The target was a bacterial protein containing a carboxymuconolactone decarboxylase-like domain, and the sequence used may cover only one domain of it. The site was largely helical, taking in a stretch near the N-terminus and neighbouring helices and loops, along with the C-terminal tail.

Target sequence: MEKGPHYAKGREIRRQLLGERTVERMAQTVYDDPMMNKFGDYASEAVFGMLWGRPGLDLKTRALICVVSDTATHAWPELKIHLRMARNMGWTEEELSEALLHMGGYVGLPSVREGLLVARELFREMREEGEGAAP

Starting nanobody (VHH): QVQLVESGGGLVRPGGSLRLSCAASGSFSSILVMGWYRQAPGKQRELVARINANGGIEYADSVKGRFTISRDNAKNAVYLQMNSLKPEDTAVYYCNALENSGDNDFYWGQGTQVTVSS

Residues are numbered sequentially along each chain, not by an antibody scheme. All structures and outcomes here were computed, and none was measured. Each mutant carried one change to the nanobody and was compared with the reference, the best design up to that point.

Leucine in place of Asn52, in CDR2, ranked lower. The asparagine had rested against the target's Asn88 and hydrogen-bonded to it. Leucine is similar in size but has no polar group, so the loss of that bond may have mattered, although the mutant could not be placed reliably on the target.

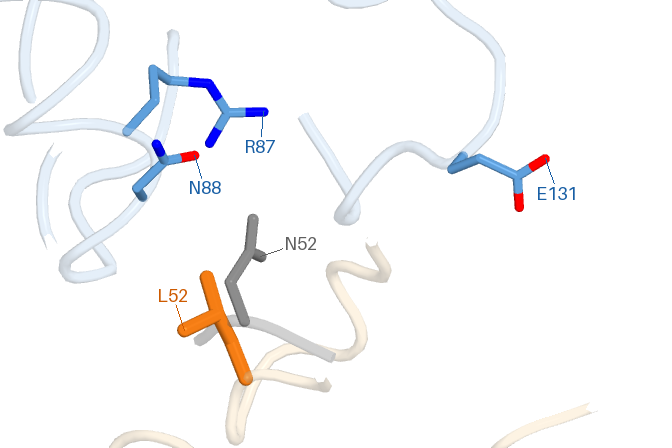
Leucine in place of Asn52 near the target's Arg87, Asn88 and Glu131, with the old side chain gray, the new one orange and target residues blue. Each close-up shows one of several predicted models, with close polar atoms joined by dashes; some don't hold up in repeat predictions, and the text doesn't count them.

Tyrosine in place of Asn54, also in CDR2, was predicted to be deleterious. Asn54 had lain against the target's Arg87 and hydrogen-bonded to its backbone. The mutant's position was uncertain, but a long aromatic side chain would be unlikely to reproduce such a short-range bond.

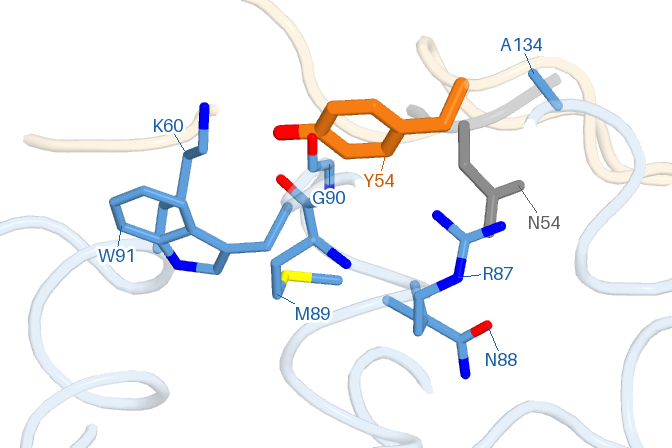
Tyrosine in place of Asn54, laid onto the earlier design's pose, near the target's Arg87, Asn88 and Ala134.

Glycine in place of Ala53, between those two positions, was predicted to be neutral, and the reference stayed. A backbone hydrogen bond to the target's Asn88 survived, while the contact with its Met89 disappeared. The nanobody's Lys64 also came near the like-charged target Arg21. The alanine methyl apparently contributed little.

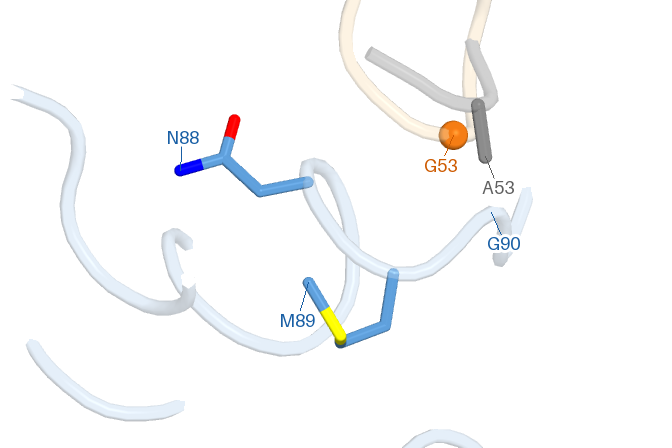
Glycine in place of Ala53, with the target's Asn88, Met89 and Gly90.

With tryptophan in place of Asn52, the mutant ranked higher and became the reference. The indole gave up the hydrogen bond to the target's Asn88 but still lay against it, reached Gly19 and donated a hydrogen bond to the Gln16 backbone. Elsewhere, the nanobody's Tyr37 gained a hydrogen bond to target Glu12 and its Arg50 a salt bridge to target Glu20, while its Ala53, Asn54 and Glu58 lost some packing. Tryptophan probably suited this spot by offering both a broad face and a donor.

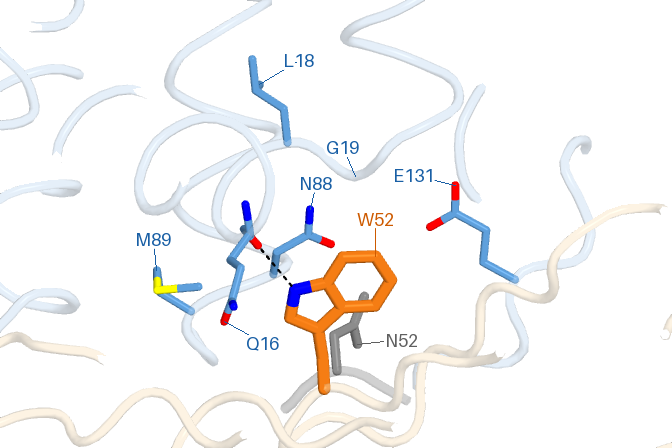
Tryptophan in place of Asn52, with the target's Gln16, Gly19 and Asn88.

Tryptophan in place of Leu98, in CDR3, was predicted to be beneficial and was carried forward. Leucine had touched the target's Gln16 and Leu59. The larger ring kept both and added Ile13, Leu17 and Met89, suggesting that it covered a hydrophobic patch that leucine had only partly filled.

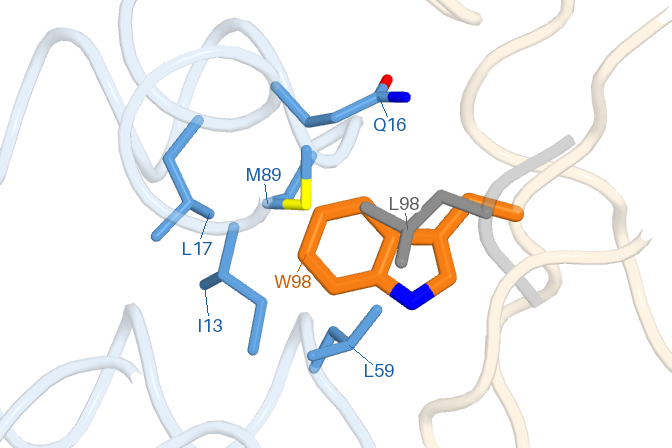
Tryptophan in place of Leu98 among the target's Ile13, Gln16, Leu17, Leu59 and Met89.

Leucine in place of the recently introduced Trp52 ranked far lower. No dependable model of the complex emerged. Leucine lacks both the donor that had bonded to the target's Gln16 backbone and the wide ring that had spanned Gly19 and Asn88. Asparagine and tryptophan had each outranked it here, which points to a need for hydrogen bonding beyond simple hydrophobicity.

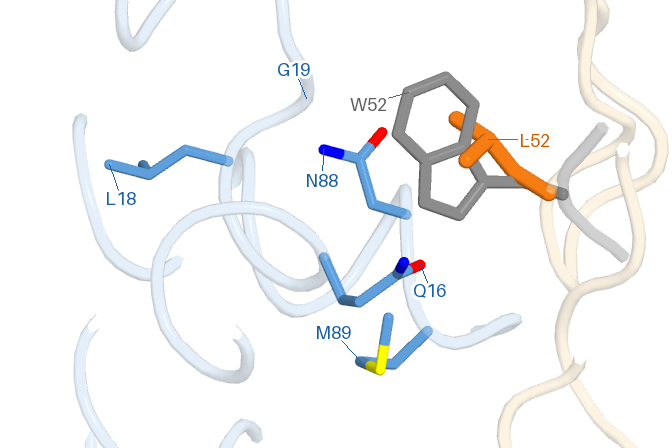
Leucine in place of Trp52, with the target's Gln16, Gly19 and Asn88.

Phenylalanine in place of Asn54 was predicted to be strongly deleterious. In the reference, Asn54 hydrogen-bonded to the backbone of the target's Arg87 and made a main-chain bond with Ala134 in the target's tail. As with tyrosine, the binding geometry became uncertain. Both results suggested that a small polar residue fits here better than a ring.

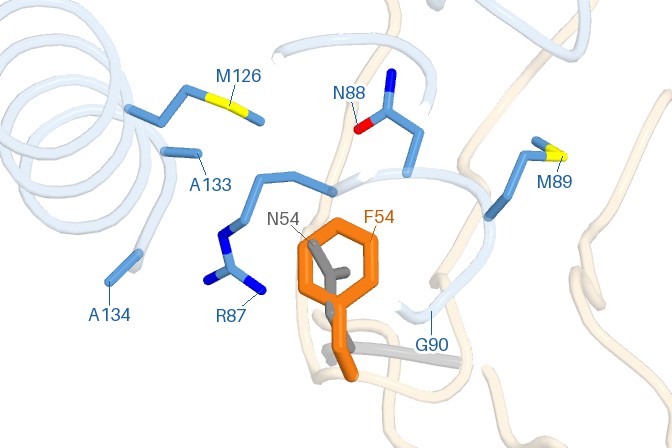
Phenylalanine in place of Asn54, with the target's Arg87, Ala133 and Ala134.

Proline in place of Phe106, in CDR3, ranked much lower. The phenyl ring had lain across Glu12, Ile13 and Gln16 of a target helix. Proline offers far less surface and restricts the backbone. Either could have been responsible, as the mutant gave no trustworthy pose to inspect.

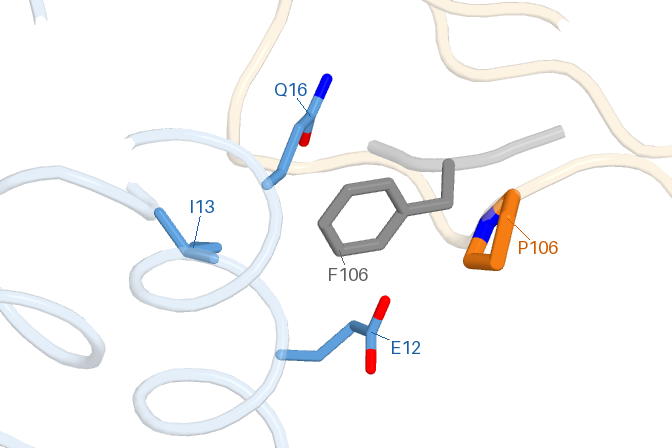
Proline in place of Phe106, with the target's Glu12, Ile13 and Gln16.

For proline in place of Ile57, in CDR2, the predicted effect was strongly deleterious. Ile57 had engaged the target through a main-chain hydrogen bond with Glu131. Proline has no backbone NH and can distort an extended chain, so it may have disrupted this pairing, though the modelled complex was too uncertain to tell.

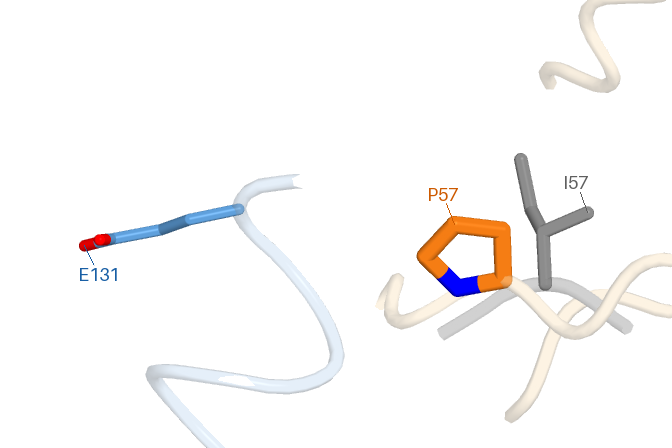
Proline in place of Ile57, with the target's Glu131.

Valine in place of Ala53 ranked far higher and gave the next reference. By this stage the alanine only grazed the target's Asn88, and valine brushed Met89 and Gly90 as well. The nanobody's Glu58 also came close to the like-charged target Glu20, which would not normally help. These faint contacts do not explain so large a gain.

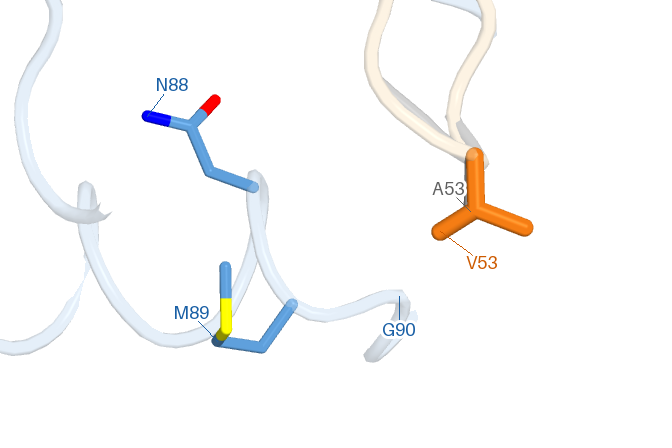
Valine in place of Ala53, with the target's Asn88, Met89 and Gly90.

Isoleucine in place of Trp98 was predicted to be highly deleterious. It touched only the target's Leu59, giving up Ile13, Gln16, Leu17 and Met89, and the nanobody's Asn100 lost its packing against target Lys60. Taken with the earlier leucine, this implied that a medium-sized aliphatic side chain is too small to span the patch.

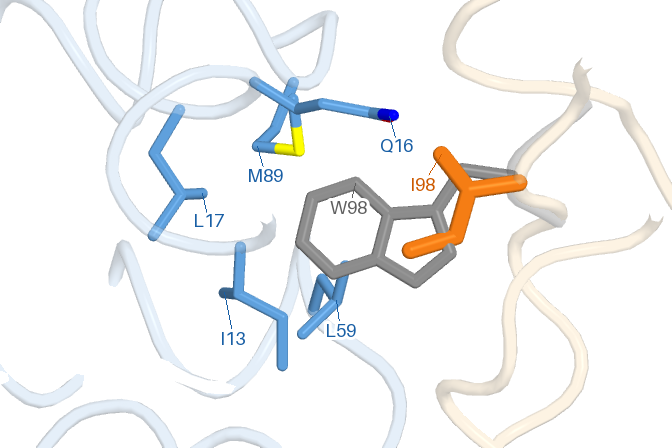
Isoleucine in place of Trp98, with the target's Ile13, Gln16, Leu17, Leu59 and Met89.

The mutant with leucine in place of Arg50, in CDR2, ranked far lower. Arginine had formed salt bridges with the target's Glu12 and Glu20, whereas leucine kept only the packing on Gln16. The nanobody's Leu47 also shifted from target Glu20 to Arg15. Although the like-charge approach of its Glu58 to Glu20 was relieved, losing the positive charge between two acidic residues probably cost more.

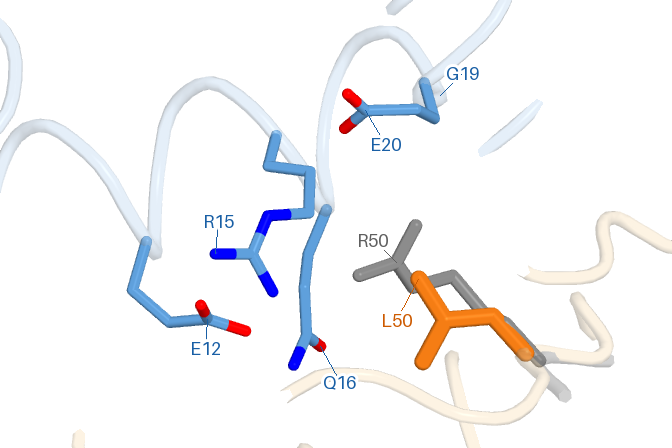
Leucine in place of Arg50, with the target's Glu12, Gln16 and Glu20.

Phenylalanine in place of Gly102, in CDR3, was predicted to be strongly deleterious. The ring lay against the target's Gly56, but the main-chain hydrogen bond that glycine had made there was gone. Backbone bonds from the nanobody's Ile57 to target Glu131 and from its Asn104 to the target's own Trp52 were lost too. The added bulk seemed to disturb the fit well beyond this position.

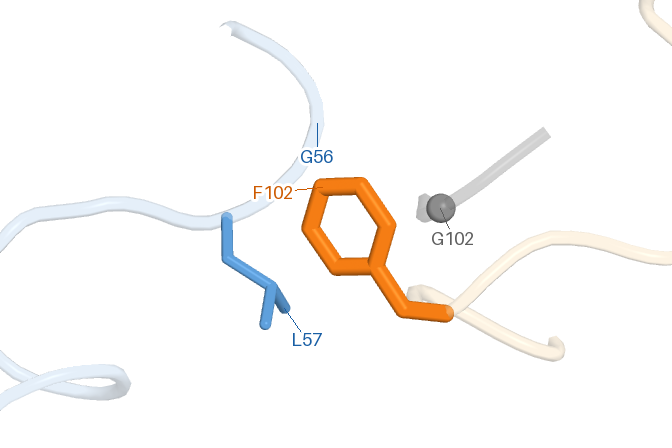
Phenylalanine in place of Gly102, with the old binder laid onto the new pose, beside the target's Gly56 and Leu57.

Leucine in place of Phe106 ranked lower. It still touched the target's Glu12 and Gln16 but no longer reached Ile13. The nanobody's Arg50 gained a hydrogen bond to the backbone of target Arg15, while its Asn104 lost the one to target Trp52. With the proline result, this suggested that the full phenyl ring was useful for covering the helix.

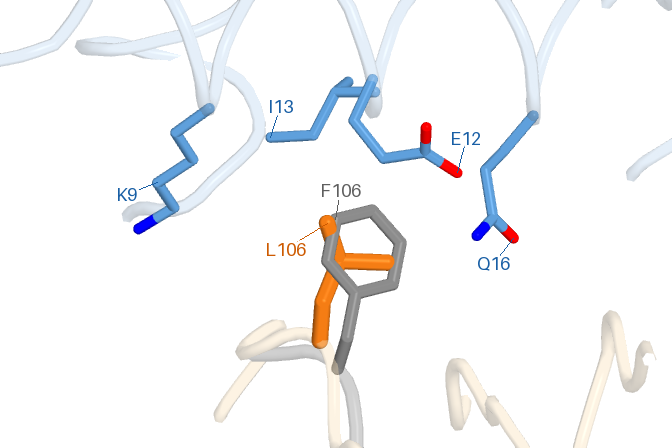
Leucine in place of Phe106, with the target's Lys9, Glu12, Ile13 and Gln16.

With methionine in place of Gly102, the predicted effect was deleterious. Methionine kept the main-chain bond to the target's Gly56 and added packing there. However, the nanobody's Asn104 moved, trading its contacts with target Trp52, Gly53 and Arg54 for new ones with Asp58 and Leu59. Both larger residues tried at position 102 unsettled Asn104, so glycine may be what lets this loop sit closely against the target.

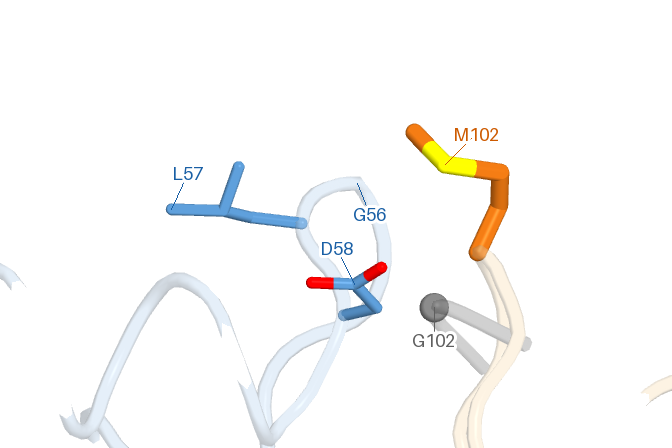
Methionine in place of Gly102, with the target's Gly56, Leu57 and Asp58.

Tryptophan in place of Leu32, in CDR1, ranked much lower. Leucine had touched the target's Leu59, Lys60 and Met89. Tryptophan left Lys60 and extended to Gln16, Leu17 and Asn88, and the nanobody's Arg50 lost its salt bridge to target Glu12 while exchanging packing on Gln16 for a hydrogen bond. The ring may have crowded a surface already served by the two tryptophans, despite touching more of the target.

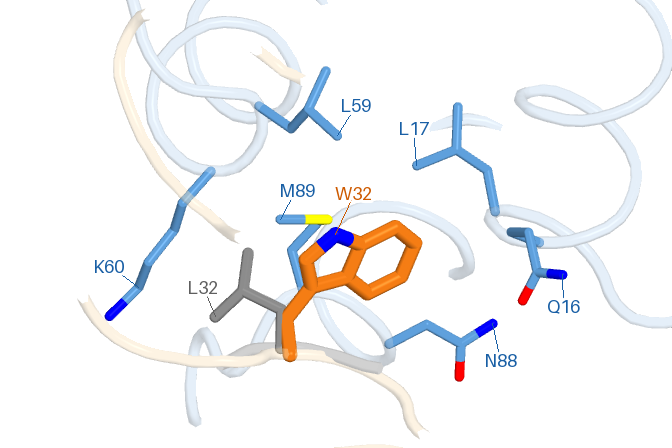
Tryptophan in place of Leu32, with the target's Gln16, Leu17, Leu59, Lys60, Asn88 and Met89.

The best design overall carried tryptophan in place of Asn52, valine in place of Ala53 and tryptophan in place of Leu98. It ranked far higher than the starting nanobody, and its interface was modelled with confidence.

Final nanobody: QVQLVESGGGLVRPGGSLRLSCAASGSFSSILVMGWYRQAPGKQRELVARIWVNGGIEYADSVKGRFTISRDNAKNAVYLQMNSLKPEDTAVYYCNAWENSGDNDFYWGQGTQVTVSS

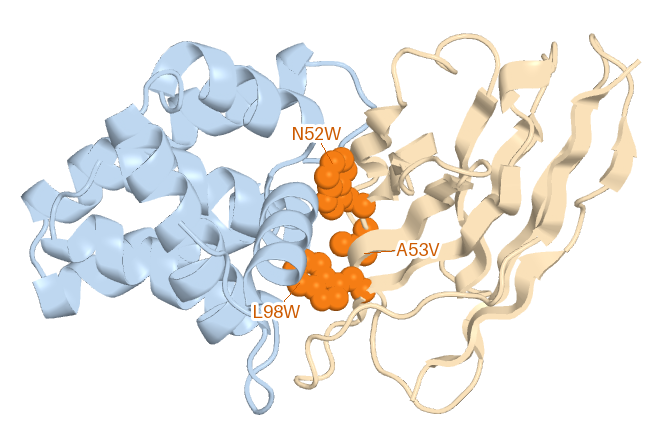
The whole final complex, with the target pale blue, the nanobody pale orange and the side chains that differ from the start as orange spheres.

The predictions favored a large aromatic side chain at nanobody position 98, over the target's Ile13, Leu17, Leu59 and Met89, with leucine beside it at 32 and phenylalanine at 106 along the helix. At 52 they favored a broad ring able to donate a hydrogen bond to the target's Gln16 backbone, and at 50 a positive charge between the target's Glu12 and Glu20. Valine was preferred at 53, for unclear reasons. Where the nanobody met the target's backbone, they favored keeping the small polar Asn54, an ordinary main chain at 57, and Gly102 with the hydrogen bonds of nearby Asn104 intact. They disfavored rings at 54, proline at 57 or 106, bulk at 32 or 102, and medium-sized aliphatic residues at 50, 52, 98 or 106.